Substitutions in a minibinder against a Pectobacterium toxin protein

The target is the polymorphic toxin type 50 domain-containing protein from Pectobacterium wasabiae.

Target sequence: MSTKIHDGAQGKHIPGHSNYVDGKSVINAKPQELLDNYHSGNINTTRVINDNKLKVDFGDVTGTHKDMNGTGTPTSWGIIHCGKNGAHIVPAIPDTL

Starting binder sequence: MSEEEIKQILQRLAQSGVSIEEAVRRIRELLKRSPELARKALKQFVYWLPEQDNGEEWIKEIFKNFGFELPFQ

All structures and binding effects described here, however plausible, are computed predictions rather than measurements.

1. The starting binder is the current lead, and the first mutant carries E4->S in helix 1, where the glutamate rests against target N69. The substitution is computed to be neutral and is not kept. Serine forms a hydrogen bond to N69, while binder Q52 loses its bond to target H65, so gain and loss may offset each other.

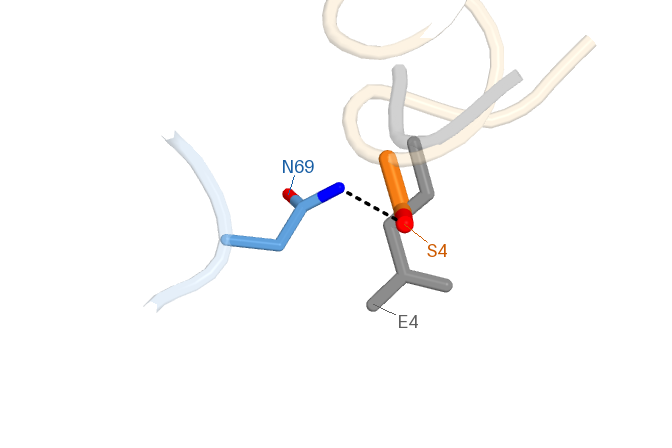
E4->S beside target N69, with the old side chain in gray, the new one in orange and the target in blue. Each close-up shows one of several predicted models, with close polar atoms joined by dashes; a bond that most other predictions lack is treated as absent in the text.

2. This mutant combines Q15->R in helix 1 with W48->R and E51->Y in helix 3. Q15 grazes target I93, W48 bonds to the backbone of target K66 and lies against M68, and E51 forms a salt bridge with target K24 and touches V90. The set is computed to be strongly unfavorable, with no reliable binding arrangement. Removing an aromatic contact and a charge pair together could explain this, though the individual effects cannot be separated.

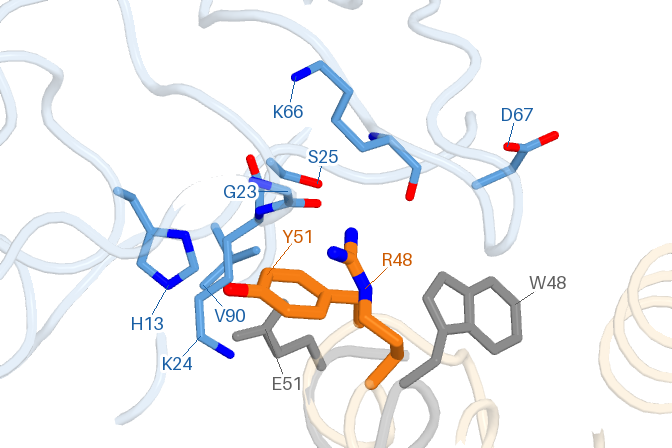
E51->Y and W48->R overlaid on the current lead's pose, near target K24, K66, D67 and V90.

3. K7->H replaces a helix 1 lysine that lies against target M68 and N69. It is computed to be favorable, and the mutant becomes the current lead. Histidine keeps both contacts and adds a hydrogen bond to N69, although binder E56 loses its packing against target K53. A compact ring with polar nitrogens probably suits this spot, where a nonpolar methionine adjoins an asparagine amide.

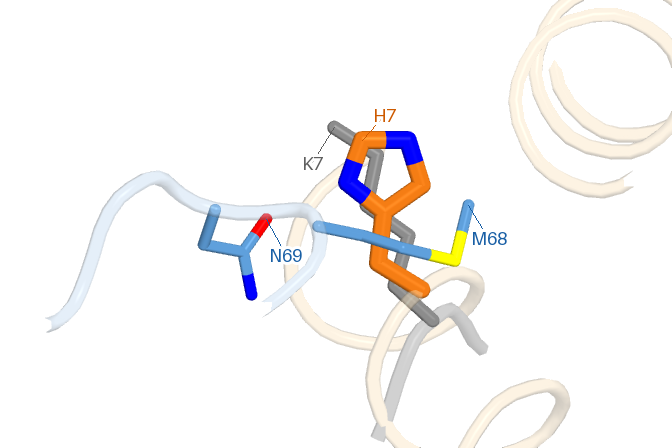
K7->H beside target M68 and N69.

4. In the loop after helix 3, Q52->H alters a residue that hydrogen-bonds to target K53 through its backbone and to target H65 through its side chain. The effect is computed to be strongly unfavorable, and the binder can no longer be placed with confidence. Histidine can also form hydrogen bonds, but its rigid ring may not reproduce the reach and orientation of the glutamine amide.

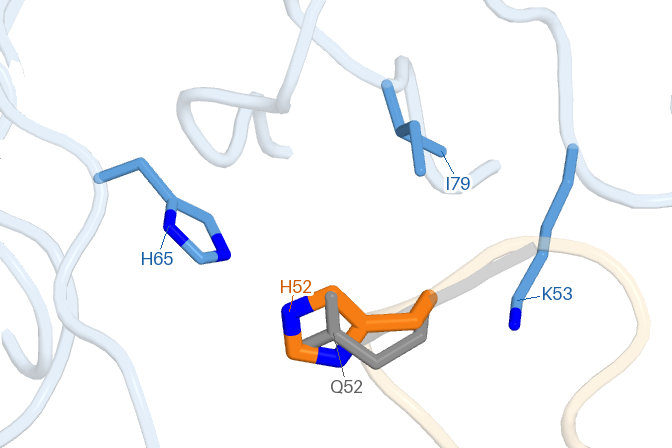
Q52->H with target K53, H65 and I79.

5. W48->Y and L49->F change neighbors in helix 3, where W48 leans on target M68 and L49 only brushes target K53. Together they are computed to be strongly unfavorable. No dependable complex emerges, so contacts offer no explanation. Tyrosine may cover the methionine less well than tryptophan, or phenylalanine may crowd its surroundings.

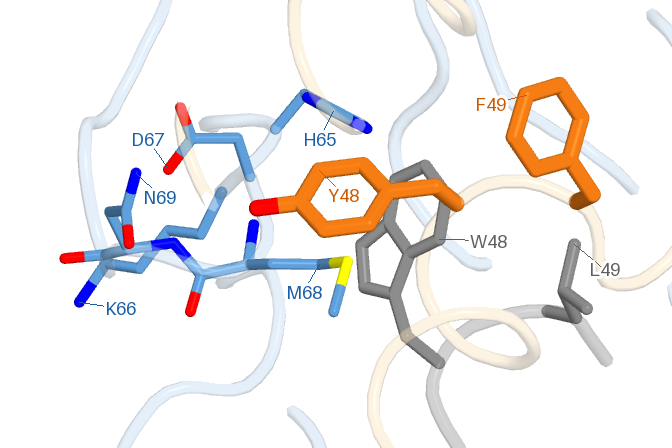
W48->Y and L49->F overlaid on the current lead's pose, along target H65 through N69.

6. Next come F45->Y and E51->K in helix 3, with D53->P in the loop. F45 touches target M68, and E51 pairs with target K24. D53 forms salt bridges with target R47 and K55, touches I49 and sits near the similarly charged D95. Computed to be strongly unfavorable, this mutant has no convincing bound structure. A likely reason is that it removes both acids from basic partners and puts a positive charge opposite K24; proline may also distort the loop.

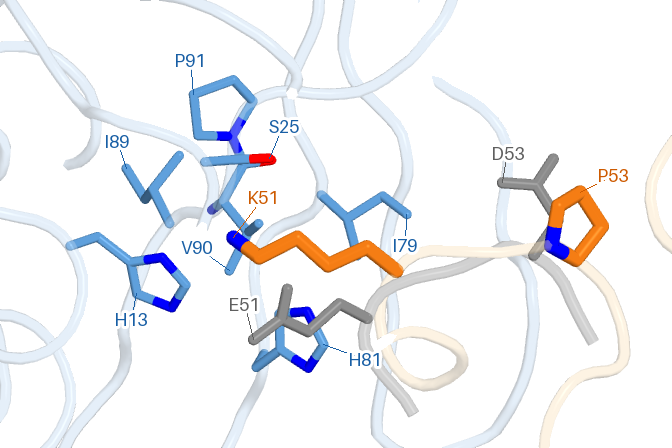
E51->K and D53->P overlaid on the current lead's pose, near target H13, I79, H81 and V90.

7. F45->Y now accompanies the loop substitutions Q52->P and D53->E. On the target, F45 contacts M68, Q52 bonds to K53 and H65, and D53 pairs with R47 and K55. This combination is computed to be strongly unfavorable, leaving the binder's placement uncertain. Proline cannot supply the side-chain bond to H65, which fits the sensitivity of position 52 in mutant 4, but either other substitution could contribute.

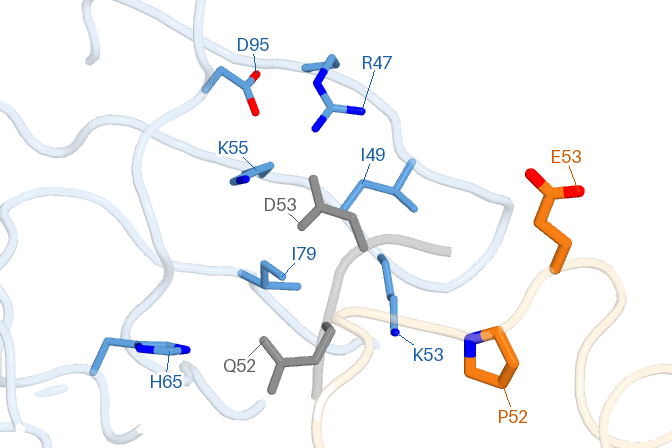
Q52->P and D53->E overlaid on the current lead's pose, near target R47, K53, K55 and H65.

8. Q11->H in helix 1 is paired with N54->F in the loop. Q11 lies against target D67 and M68 and bonds to the M68 backbone, while N54 hardly reaches target I49. The pair is computed to be unfavorable. H11 keeps the packing without the bond, F54 meets target K53 and I79, and the binder shifts. Binder R12 and Q15 gain bonds to target L97 and R47, respectively, but E4 and H7 lose theirs to target N69. The new contacts apparently fail to make up for the old.

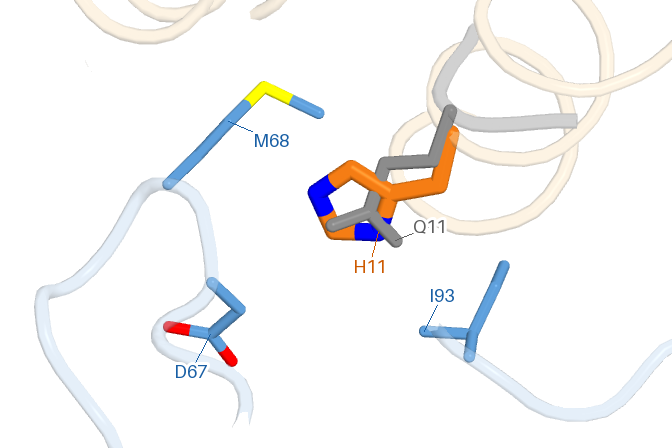
Q11->H near target D67, M68 and I93, with the earlier binder overlaid on the mutant's pose.

9. This mutant carries E51->D in helix 3 and P71->L in helix 4. E51 pairs with target K24 and touches V90, whereas P71 has no consistent target contact. The result is computed to be strongly favorable, and both substitutions enter the current lead. D51 keeps the same partners, binder W48 gains contact with target D67, and binder Q8 loses a bond to that residue. These modest changes do not explain so large a gain. The shorter acid may hold its salt bridge with less flexibility, or leucine may steady helix 4.

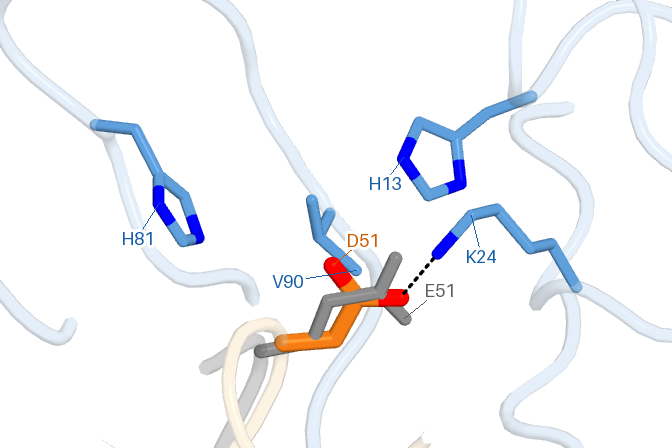
E51->D among target H13, K24, H81 and V90.

10. Q15->L changes a helix 1 residue that makes no persistent contact with the target in the current lead. It is computed to be neutral and is not carried forward. Leucine also stays clear of the target, which may be why it matters little here. Elsewhere, binder L10 meets target M68 and binder Q11 bonds to target D67, without evident benefit.

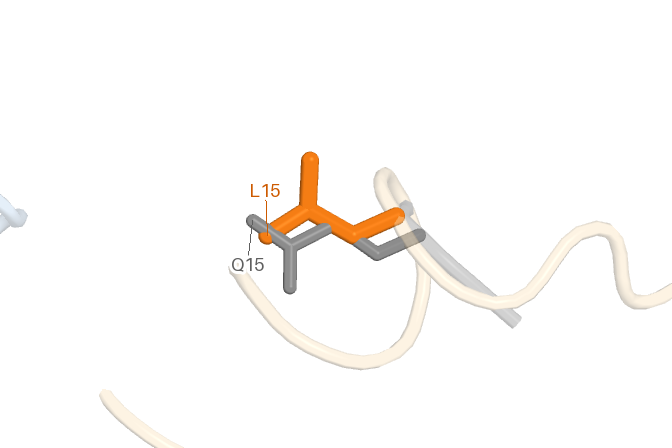
Q15->L, with no target residue near enough to be drawn.

11. Q52->M replaces the loop glutamine that bonds to target K53 and H65. This single substitution is computed to be strongly unfavorable. The backbone bond to K53 survives, but the side-chain bond to H65 disappears. Methionine is similar in length to glutamine and lacks the amide, so this mutant and Q52->H together suggest that the site needs both the polarity and the shape of glutamine.

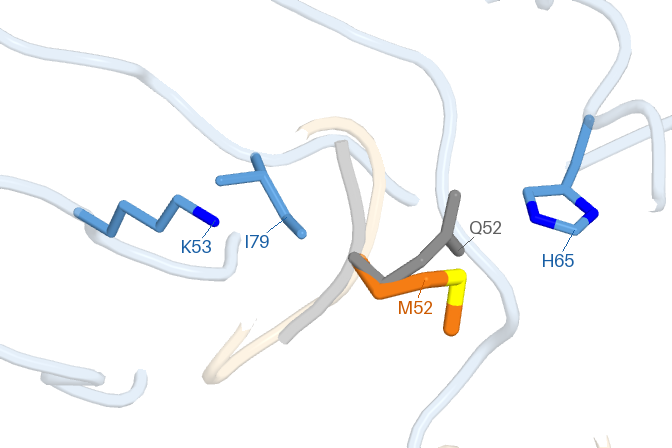
Q52->M with target K53, H65 and I79.

12. In helix 3, F45->M is combined with the reversion D51->E. F45 rests on target M68, and D51 contacts target K24 and V90. The mutant is computed to be strongly unfavorable. Both new residues keep those partners, yet binder W48 loses its bond to the target K66 backbone and its contact with D67. The cost may therefore be indirect, through the seating of the tryptophan. This agrees with a preference for aspartate at 51, but losing the F45 ring could equally be responsible.

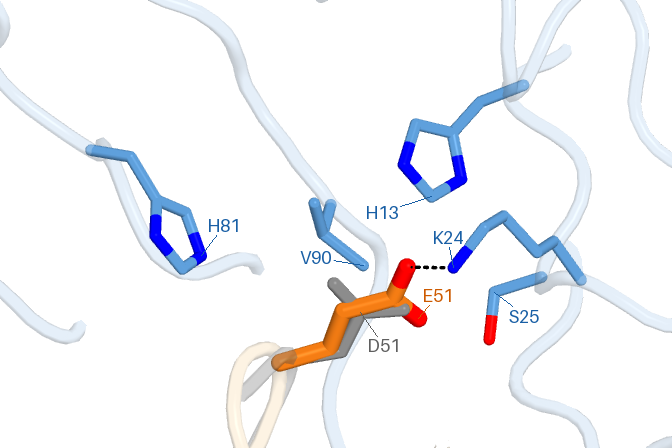
D51->E among target H13, K24, S25, H81 and V90.

13. E4->S, Q11->S and Q15->L all fall in helix 1. E4 touches target N69 and bonds to it through the binder backbone, Q11 contacts target D67 and M68, and Q15 has no regular partner. The trio is computed to be favorable and becomes part of the current lead. S4 adds a side-chain bond to N69, and S11 gives up its packing but retains the bond to the M68 backbone. L15 now lies against target H65 and I93, and binder L10 reaches M68. Since E4->S and Q15->L are each neutral in earlier leads, the smaller residue at 11 may let the helix settle closer and make them useful, although Q11->S is not tested alone.

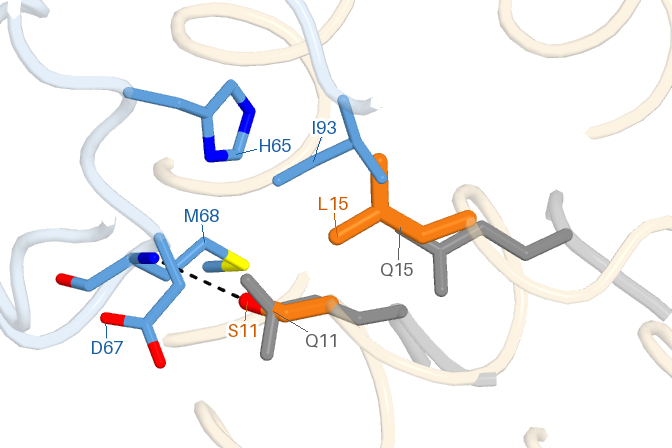
Q11->S and Q15->L with target H65, D67, M68 and I93.

14. F45->K in helix 3 comes with E56->Y in helix 4. F45 sits against target M68, and E56 lies along target K53 in a salt bridge. The two are computed to be strongly unfavorable, and no trustworthy pose is found. Placing a charge against the methionine and removing the lysine's acidic partner are both plausible costs.

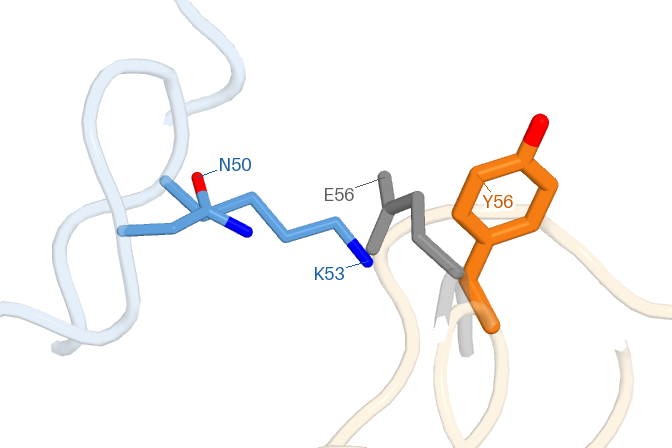
E56->Y overlaid on the current lead's pose, beside target N50 and K53.

15. L10->V shortens a helix 1 residue that touches target M68, while Y47->D replaces a helix 3 residue that only skims target K24. Their joint effect is computed to be strongly unfavorable. Both positions keep their contacts, binder S11 gains packing against M68, and binder E56 bonds to target N50. However, binder S4 loses its bonds to target N69, and H7 loses its bond to the M68 backbone. Either substitution may alter how the helices sit, loosening the start of helix 1.

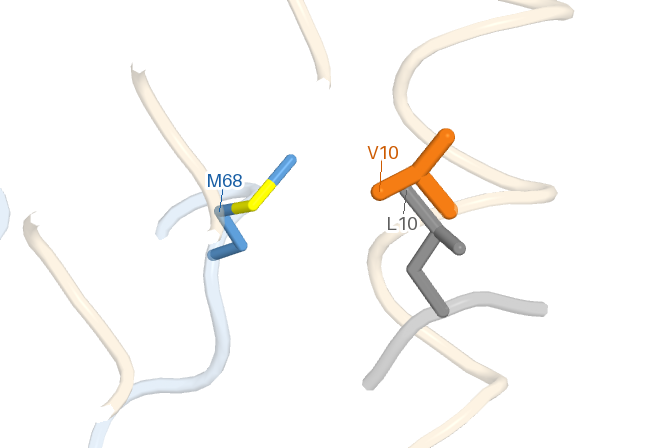
L10->V beside target M68.

16. This mutant joins S11->L in helix 1 to P50->R in helix 3. S11 bonds to the backbone of target M68, and the backbone of P50 bonds to target K53. It is computed to be strongly unfavorable, with no well-defined complex. Leucine is bulkier than serine and has no hydroxyl, while arginine may change the backbone shape and brings positive charge toward a basic patch. Either could account for the result.

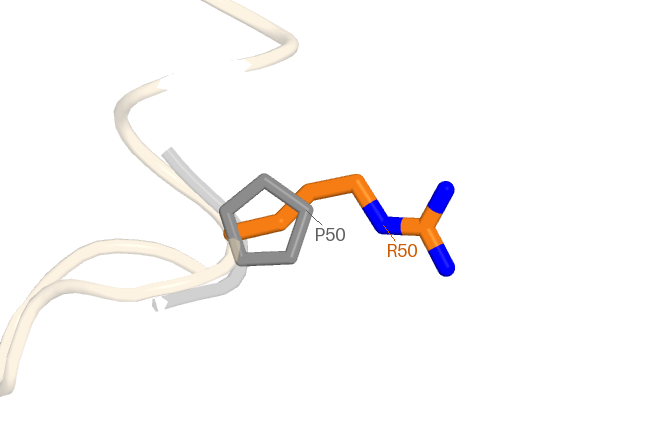
P50->R, with no target residue near enough to be drawn.

17. S11->D changes only the helix 1 serine that bonds to the target M68 backbone. The substitution is computed to be unfavorable. Aspartate preserves that bond and adds packing against target D67 and M68, but its negative charge sits close to that of D67, and binder L15 loses contact with target H65. Repulsion probably outweighs the extra packing.

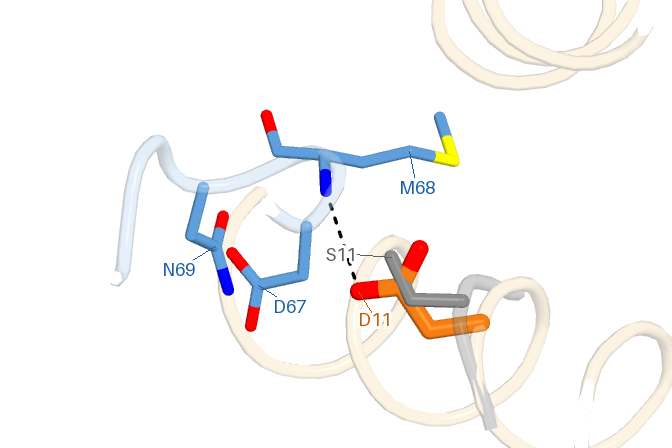
S11->D with target D67, M68 and N69.

18. H7->V in helix 1 is combined with D51->S in helix 3. H7 both touches and hydrogen-bonds to target M68 and N69, while D51 pairs with target K24 and contacts V90. The outcome is computed to be strongly unfavorable. V7 keeps only the M68 packing, and S51 holds K24 by just a backbone bond. The binder shifts, bringing S11 against target D67 and M68 and R12 against target I93, while S4 loses its bonds to N69 and L10 leaves M68. Weakening two separate polar anchors at once is the likely cause.

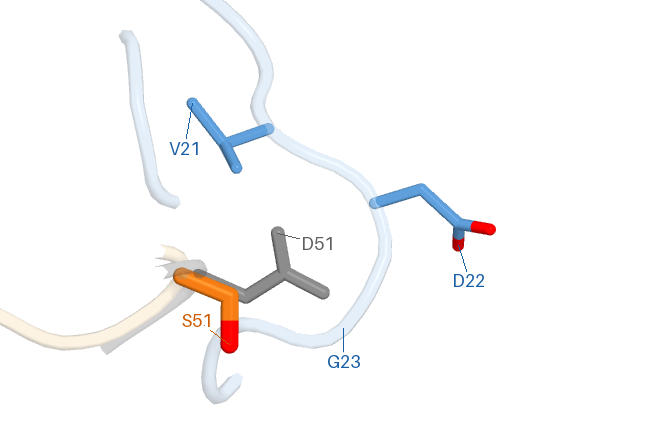
D51->S near target V21, D22 and G23, with the earlier binder overlaid on the mutant's pose.

The best design overall is mutant 13, which carries E4->S, K7->H, Q11->S, Q15->L, E51->D and P71->L. Relative to the starting binder it is computed to be strongly favorable, and its interface is predicted with confidence.

Final binder sequence: MSESEIHQILSRLALSGVSIEEAVRRIRELLKRSPELARKALKQFVYWLPDQDNGEEWIKEIFKNFGFELLFQ

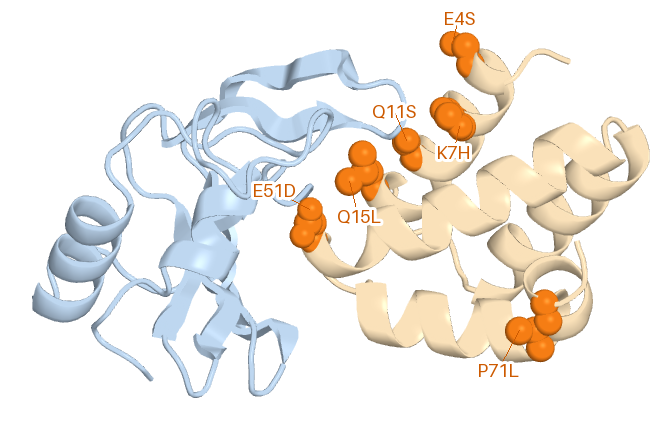
The whole final complex, with the target in pale blue, the binder in pale orange and the side chains that differ from the start as orange spheres.

The predictions favor a binder that engages two regions of this target. The first centers on target M68 and N69. Binder L10, F45 and W48 surround the methionine with nonpolar and aromatic surface, while S4, H7, S11 and W48 hydrogen-bond to N69 or the nearby backbone. Histidine at 7 is the only improvement traced to a single substitution. A small, uncharged polar residue at 11 is favored in combination with serine at 4 and leucine at 15, which reaches target H65 and I93.

The second region is largely basic, and the predictions favor acids facing it: binder D51 for target K24, D53 for target R47 and K55, and E56 for target K53. The backbones of binder P50 and Q52 also hold K53, and glutamine at 52, bonded to target H65, is the clearest side-chain requirement. Aspartate at 51 is favored together with leucine at 71, their separate contributions being unknown.

The predictions argue against replacing binder Q52 or placing an acid at 11 beside target D67. With less certainty, because those substitutions come in groups, they also argue against removing the binder's interface acids, exchanging F45 or W48, or gaining peripheral contacts at the expense of the hydrogen bonds to target M68 and N69.